The binder, an antibody Fv, covers a largely helical surface of a PCRF domain-containing protein from Chloroflexota, where hydrophobic side chains lie between charged ones.

Target: MDALKQEVRQAWEERVIEAQTKIWETIEPELARWQYEQMNAQRLLSKAQDQAGRETWQTQVDVYQMLVIEAENDLEKEQEELALCEAMIAEIDADLAASD

Starting design: VH: EVQLEESGPELVKPGASVKISCKASGYSIRTYWMNWLRQKPGQGLEWIGWVIRRFTKYNEKFKDKATLTADTSSSIVYMHLSSLTSDDNAVYFCTRQDSREPFDYWGEGTLLTVSS VL: DILMTQTPLSLPVSLGDQASISCRSSQSLLLLEDIIALEWYLQKPGQSPTLLIYKASERASGVPDRFSGSGSGTDFTLKISRVEAEDLGVYYCFQDLADPLTFGAGTKLEVK

Modelled complex:
Amino acid sequence: MDALKQEVRQAWEERVIEAQTKIWETIEPELARWQYEQMNAQRLLSKAQDQAGRETWQTQVDVYQMLVIEAENDLEKEQEELALCEAMIAEIDADLAASD
Amino acid sequence: EVQLEESGPELVKPGASVKISCKASGYSIRTYWMNWLRQKPGQGLEWIGWVIRRFTKYNEKFKDKATLTADTSSSIVYMHLSSLTSDDNAVYFCTRQDSREPFDYWGEGTLLTVSS
Amino acid sequence: DILMTQTPLSLPVSLGDQASISCRSSQSLLLLEDIIALEWYLQKPGQSPTLLIYKASERASGVPDRFSGSGSGTDFTLKISRVEAEDLGVYYCFQDLADPLTFGAGTKLEVK
Repeated sequence: MDALKQEVRQAWEERVIEAQTKIWETIEPELARWQYEQMNAQRLLSKAQDQAGRETWQTQVDVYQMLVIEAENDLEKEQEELALCEAMIAEIDADLAASD
Repeated sequence: EVQLEESGPELVKPGASVKISCKASGYSIRTYWMNWLRQKPGQGLEWIGWVIRRFTKYNEKFKDKATLTADTSSSIVYMHLSSLTSDDNAVYFCTRQDSREPFDYWGEGTLLTVSS
Repeated sequence: DILMTQTPLSLPVSLGDQASISCRSSQSLLLLEDIIALEWYLQKPGQSPTLLIYKASERASGVPDRFSGSGSGTDFTLKISRVEAEDLGVYYCFQDLADPLTFGAGTKLEVK
């Protein structure tokens, strides 16, 4: 019984690591990149001297803003996953402590 | 290994429409722009437009001719060409772009022949 | 639209020769922080184009060092120090400064 609970606990810990890895190695770097790219596109938009330049960089600002919003949504999703995993581990730990 | 696989050659009649596909493998199309180019026989390259997710941008020359869509779940990008004439005879390429970086991977090209 | 003018349109060479291809843009291709939105592509017969040079002077991965790009503002040059048979094809300059994205008309590098 306690050996099975430890196996289930380890599965939840692996999900924590997976979510943390997505956040650190993918989501946060992409968010930072798209925020940086949007800032540069806004600078180019402000310097544009004709309609073609303004349309080019306004389009890029809009696309980068969408990418930022979607990365923020991905971050929130993984943060909710972490909270779930931590709650499940805490329940298992409470059960294991009560059995002792 | 990134690969872009275009649909095969098309032979169509004037006034018809065609839908050319570009299937991407080895990466996610969610964060890359897919560009489409035209090359008429013996001529240079023309930019048609790009698509990323639900956003598109078109060369004004092609705005009434081409419609670009992306299906991220199947990893396929489509170009729909309407009201075809012999002026549309060309090879059509898809090519990947990481934002404003260079075109790093290209499809093999799709030959479109509009018979008169 | 940014016009990209290439010269020459046809460049016959003997293998082992130096080749030089010019590209002129109708406006400056300078982006922020001295980045130049000028690229060179090679299209070999019957093939898709491939990237040679980006940012006017940076060689793409796997491109031999006999290829070099130079220039700034509106005037750009691609040089091949010793032409090999695998270098034959059509060379295009390309700008990614503003939509619509535009290519030069191409320079066909061919054997005399």

Binder residues are marked heavy or light and numbered sequentially along each chain; unmarked residues are the target's. All structures and outcomes here are computed, and none has been tested experimentally.

## Round 1: heavy 33

Heavy W33, in CDR-H1, packs against V63 and Y64. Is heavy W33F predicted to bind worse than the starting design?

No, better, and it becomes the running best. Phenylalanine keeps both contacts, while heavy R30 gains a salt bridge to E30 and light L97 a backbone hydrogen bond to W57. The smaller ring may let the binder settle more comfortably.

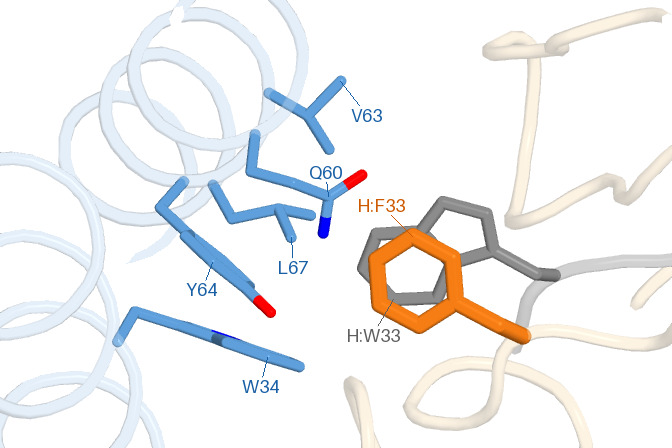
Heavy W33F near V63 and Y64, with the old side chain gray, the new one orange and target residues blue. In every panel, a dashed line is a polar contact in that particular model; the text follows the consensus of the predictions, so the two can differ.

## Round 2: light 32, 98 and 99

Light L32 lies against R43, L44 and K47. In CDR-L3, light A98 grazes A52, G53 and T56, and light D99 contacts T56, including through a backbone hydrogen bond. Would light L32D + A98V + D99F bind better or worse?

Better, by prediction, and all three carry forward. The aspartate forms salt bridges with R43 and K47, the valine packs against A52, and the phenylalanine keeps the backbone bond while covering T56, T59 and Q60. Charge pairing and added packing could both contribute.

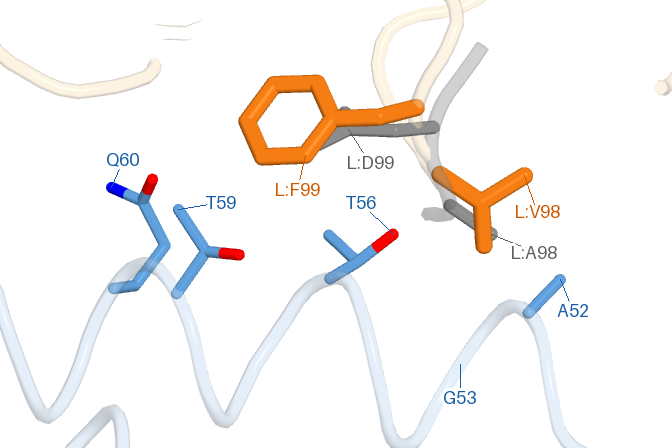
Light D99F and A98V beside A52, T56, T59 and Q60.

## Round 3: heavy 99, light 32

Heavy S99, in CDR-H3, hydrogen-bonds to Y64, and light D32 pairs with R43 and K47. Does heavy S99D + light D32Q enhance binding?

No, it reduces predicted binding and is dropped. Heavy D99 keeps the hydrogen bond but sits near the negative E37, while the neutral glutamine loses both salt bridges. Either electrostatic change could be responsible.

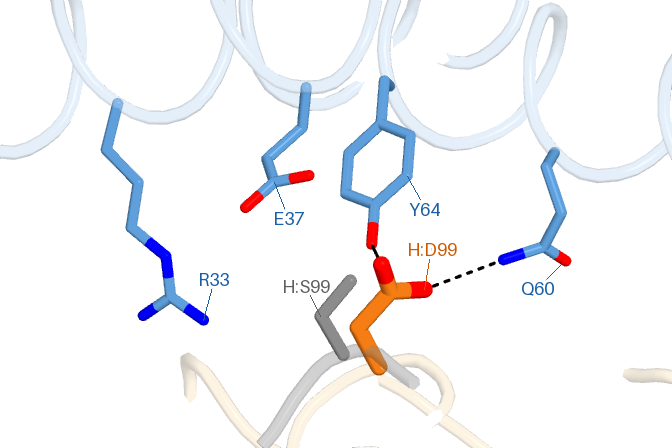
Heavy S99D near E37 and Y64.

## Round 4: heavy 31 and 55

Heavy T31 rests on E30 and W34; heavy F55, in CDR-H2, covers V63, M66, L67 and E70. If heavy T31S + F55P were made, would binding suffer?

No, it is predicted to hold steady, and the running best stays. Serine hydrogen-bonds to E30, proline reaches only V63 and M66, and heavy R53 loses its bridge to E30. The new bond may offset the losses, or those contacts may matter little.

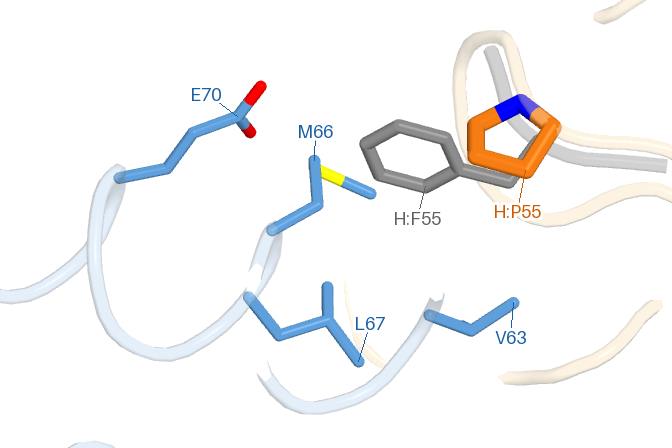
Heavy F55P beside V63, M66, L67 and E70.

## Round 5: heavy 31

Is heavy T31I, which replaces that same threonine on E30 and W34, expected to raise or lower affinity?

Neither is expected, so it is not kept. Isoleucine preserves the packing, and its backbone hydrogen-bonds to R33. The threonine hydroxyl appears dispensable.

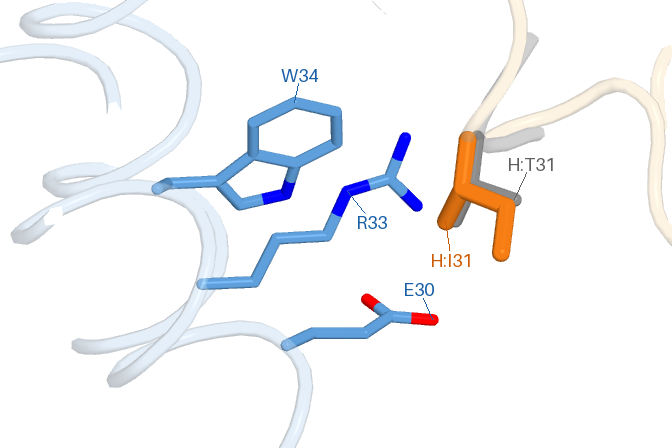
Heavy T31I beside E30, R33 and W34.

## Round 6: light 27

Light Q27, in CDR-L1, only brushes D50 in a target loop. Does light Q27M hurt binding?

No, it is essentially neutral in the model and is left out. Methionine makes equally little contact, so this position is probably too peripheral to matter much.

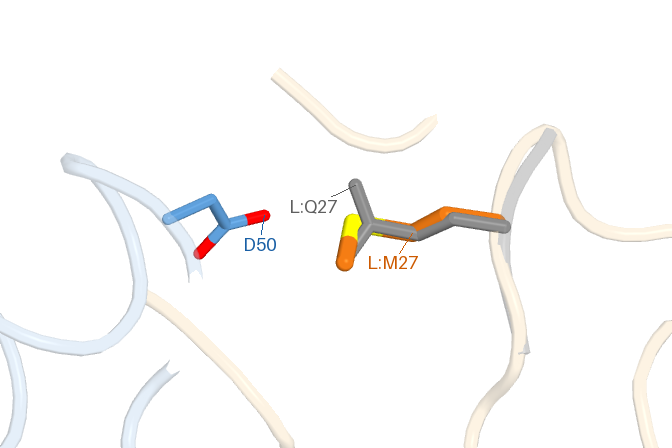
Light Q27M near D50.

## Round 7: heavy 33 and 55

Heavy F33 sits on V63 and Y64, and heavy F55 spans V63, M66, L67 and E70. Is heavy F33L + F55I going to bind worse?

Yes, much worse by prediction, and it is discarded. Leucine makes no stable contact, isoleucine retains only V63 and M66, and heavy R53 loses its E30 bridge. Those last two changes were tolerated in round 4, so suspicion falls on heavy F33L, though it is not isolated.

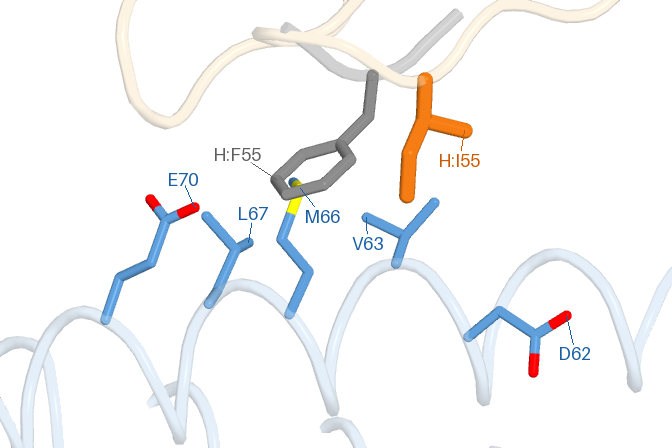
Heavy F55I near V63, M66, L67 and E70.

## Round 8: heavy 53, 54 and 99

Heavy R53 bridges E30 and E70 and touches L67, heavy R54 also pairs with E70, and heavy S99 bonds to Y64. Would heavy R53K + R54T + S99A bind better or worse?

Worse than the running best, the model says, so none is kept. Lysine holds L67 and E70 but not E30, threonine loses steady contact, and alanine trades the hydrogen bond for packing against E37. Together, the lost polar interactions probably explain the decline.

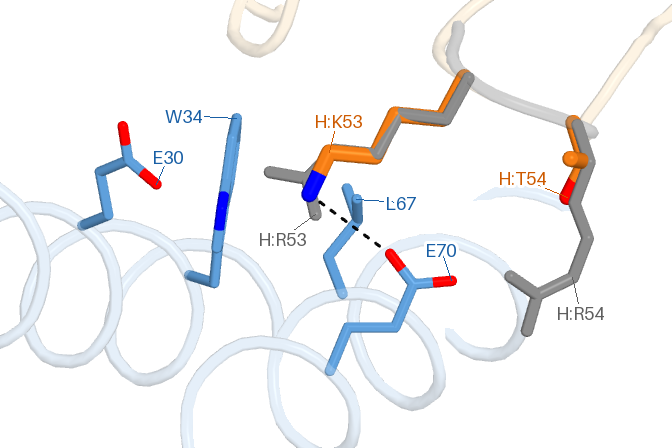
Heavy R53K and R54T near E30, L67 and E70.

## Round 9: heavy 98, light 98

Heavy D98 forms a salt bridge with R33, and light V98 rests on A52. Does heavy D98V + light V98D enhance binding?

No, predicted binding falls sharply, and the pair is rejected. The new valine packs against R33 and W34 but cannot pair with a charge, while the new aspartate leaves A52 and just skims W57. Several other contacts shift, suggesting that the mismatched chemistry disturbs the wider fit.

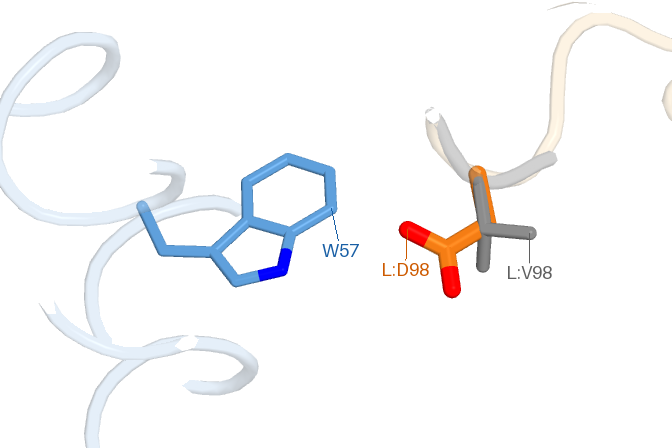
Light V98D near W57, with the old binder superimposed on the new pose.

## Round 10: heavy 33 and 55, light 99

Heavy F33 and heavy F55 share V63 and its neighbors, while light F99 covers T56, T59 and Q60. With heavy F33L + heavy F55V + light F99V, would binding suffer?

Yes, severely in the prediction, and the running best stands. Heavy L33 has no lasting contact, heavy V55 keeps only V63 and M66, and light V99 keeps only the backbone bond. These smaller side chains seem unable to cover what the rings did.

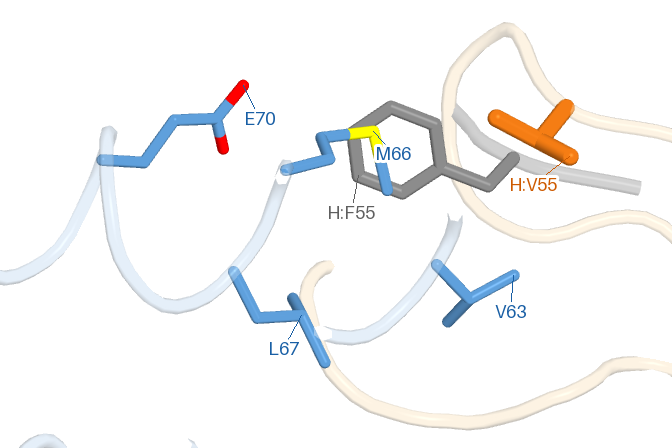
Heavy F55V beside V63, M66, L67 and E70.

## Round 11: heavy 33 and 54, light 31

Heavy F33 contacts V63 and Y64, heavy R54 pairs with E70, and light L31 packs against L44 and W57. Is heavy F33L + heavy R54Q + light L31F expected to raise or lower affinity?

It is expected to lower it greatly and is set aside. Glutamine still hydrogen-bonds to E70, and light F31 keeps both partners. Heavy L33 again disengages, making it the likeliest cause, although the lost salt bridge may contribute.

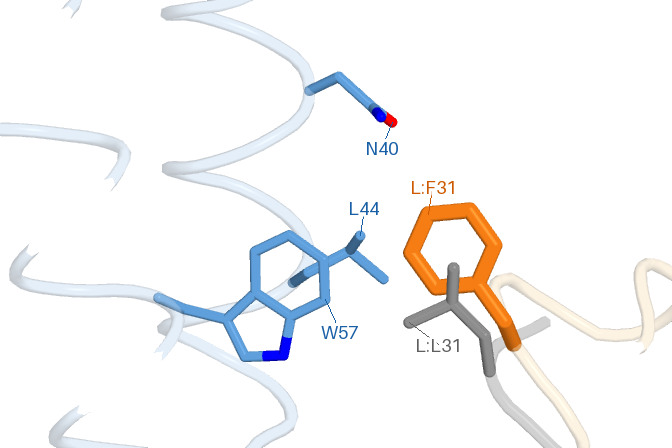
Light L31F beside N40, L44 and W57.

## Round 12: heavy 33, light 99

Heavy F33 lies on V63 and Y64, and light F99 on T56, T59 and Q60. Does heavy F33D + light F99L hurt binding?

Yes, modelled binding suffers badly, and neither is kept. Aspartate, a poor match for a hydrophobic patch, finds no steady partner, and leucine holds only T56. Lost packing at both sites is the probable cost.

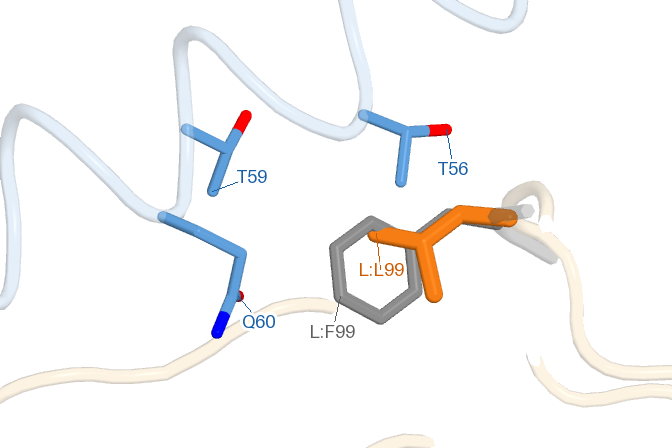
Light F99L near T56, T59 and Q60.

## Round 13: heavy 55, light 31

Heavy F55 packs against V63, M66, L67 and E70, and light L31 against L44 and W57. Is heavy F55Y + light L31A going to bind worse?

No, it is predicted to bind better and becomes the running best. Tyrosine keeps the packing and adds a hydrogen bond to E70. Alanine only grazes L44 and K47, but light D32 now packs against L44, light V98 reaches G53, and light L97 regains the backbone bond to W57 it lost in round 2. The hydroxyl, a closer light-chain fit, or both may help.

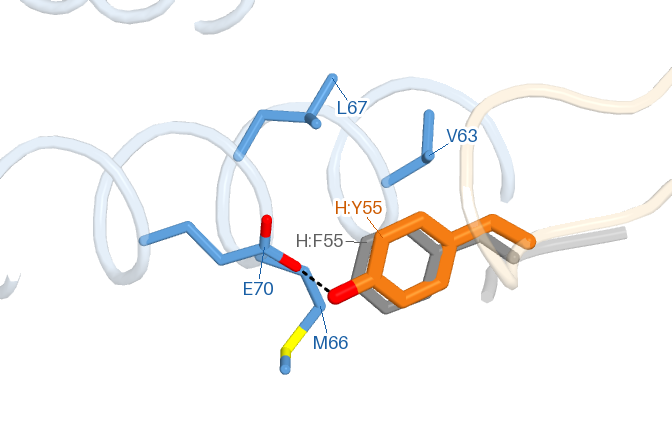
Heavy F55Y beside V63, M66, L67 and E70.

## Round 14: light 98

Light V98 rests on A52 and G53. Would light V98I bind better or worse?

About the same, as computed, so valine stays. Isoleucine touches the same two residues, and its extra carbon apparently finds nothing useful to cover.

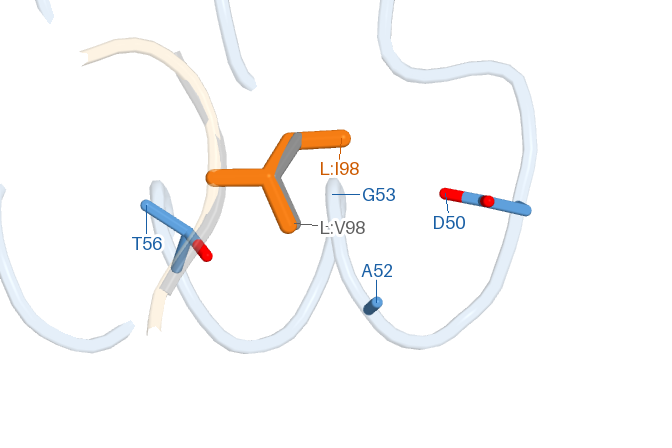
Light V98I near A52 and G53.

## Round 15: heavy 33 and 53

Heavy F33 packs against V63 and Y64, while heavy R53 bridges E30 and E70 and contacts L67. Does heavy F33E + R53N enhance binding?

No, it reduces predicted binding and is dropped. Glutamate merely brushes Q60 and Y64, and asparagine forms neither salt bridge. Lost packing and lost charge pairing plausibly share the cost.

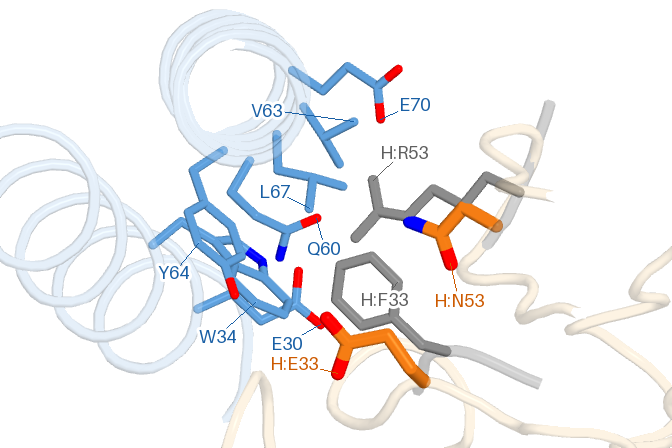
Heavy R53N and F33E near E30, V63, Y64 and E70.

## The resulting design

The overall best comes from round 13 and carries heavy W33F + F55Y and light L31A + L32D + A98V + D99F. It is predicted to bind far better than the start, with a confidently modelled interface.

Final design: VH: EVQLEESGPELVKPGASVKISCKASGYSIRTYFMNWLRQKPGQGLEWIGWVIRRYTKYNEKFKDKATLTADTSSSIVYMHLSSLTSDDNAVYFCTRQDSREPFDYWGEGTLLTVSS VL: DILMTQTPLSLPVSLGDQASISCRSSQSLLADEDIIALEWYLQKPGQSPTLLIYKASERASGVPDRFSGSGSGTDFTLKISRVEAEDLGVYYCFQDLVFPLTFGAGTKLEVK

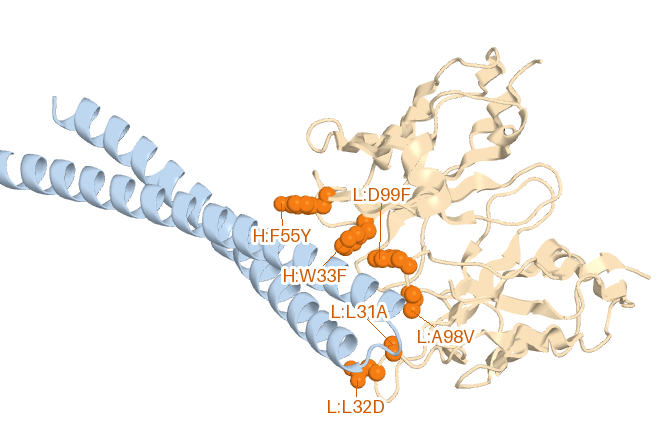
The whole final complex, with the target pale blue, the binder pale orange and side chains that differ from the start as orange spheres.

## What this target wants

The predictions favor phenylalanine at heavy 33 against V63 and Y64, the one gain traced to a single mutation. They also favor tyrosine at heavy 55 beside E70, phenylalanine at light 99 across T56, T59 and Q60, and valine or isoleucine at light 98. Around this packing, they favor complementary charges: arginines at heavy 53 and 54 facing E70, and aspartates at heavy 98 facing R33 and at light 32 facing R43 and K47. Heavy 31 and light 27 tolerate the changes tried, and light 31 can be small.

The predictions disfavor leucine or an acid at heavy 33, smaller side chains at light 99, an acid at heavy 99 or light 98, and removing the paired charges. These cautions all come from combined mutations, so their individual costs remain uncertain.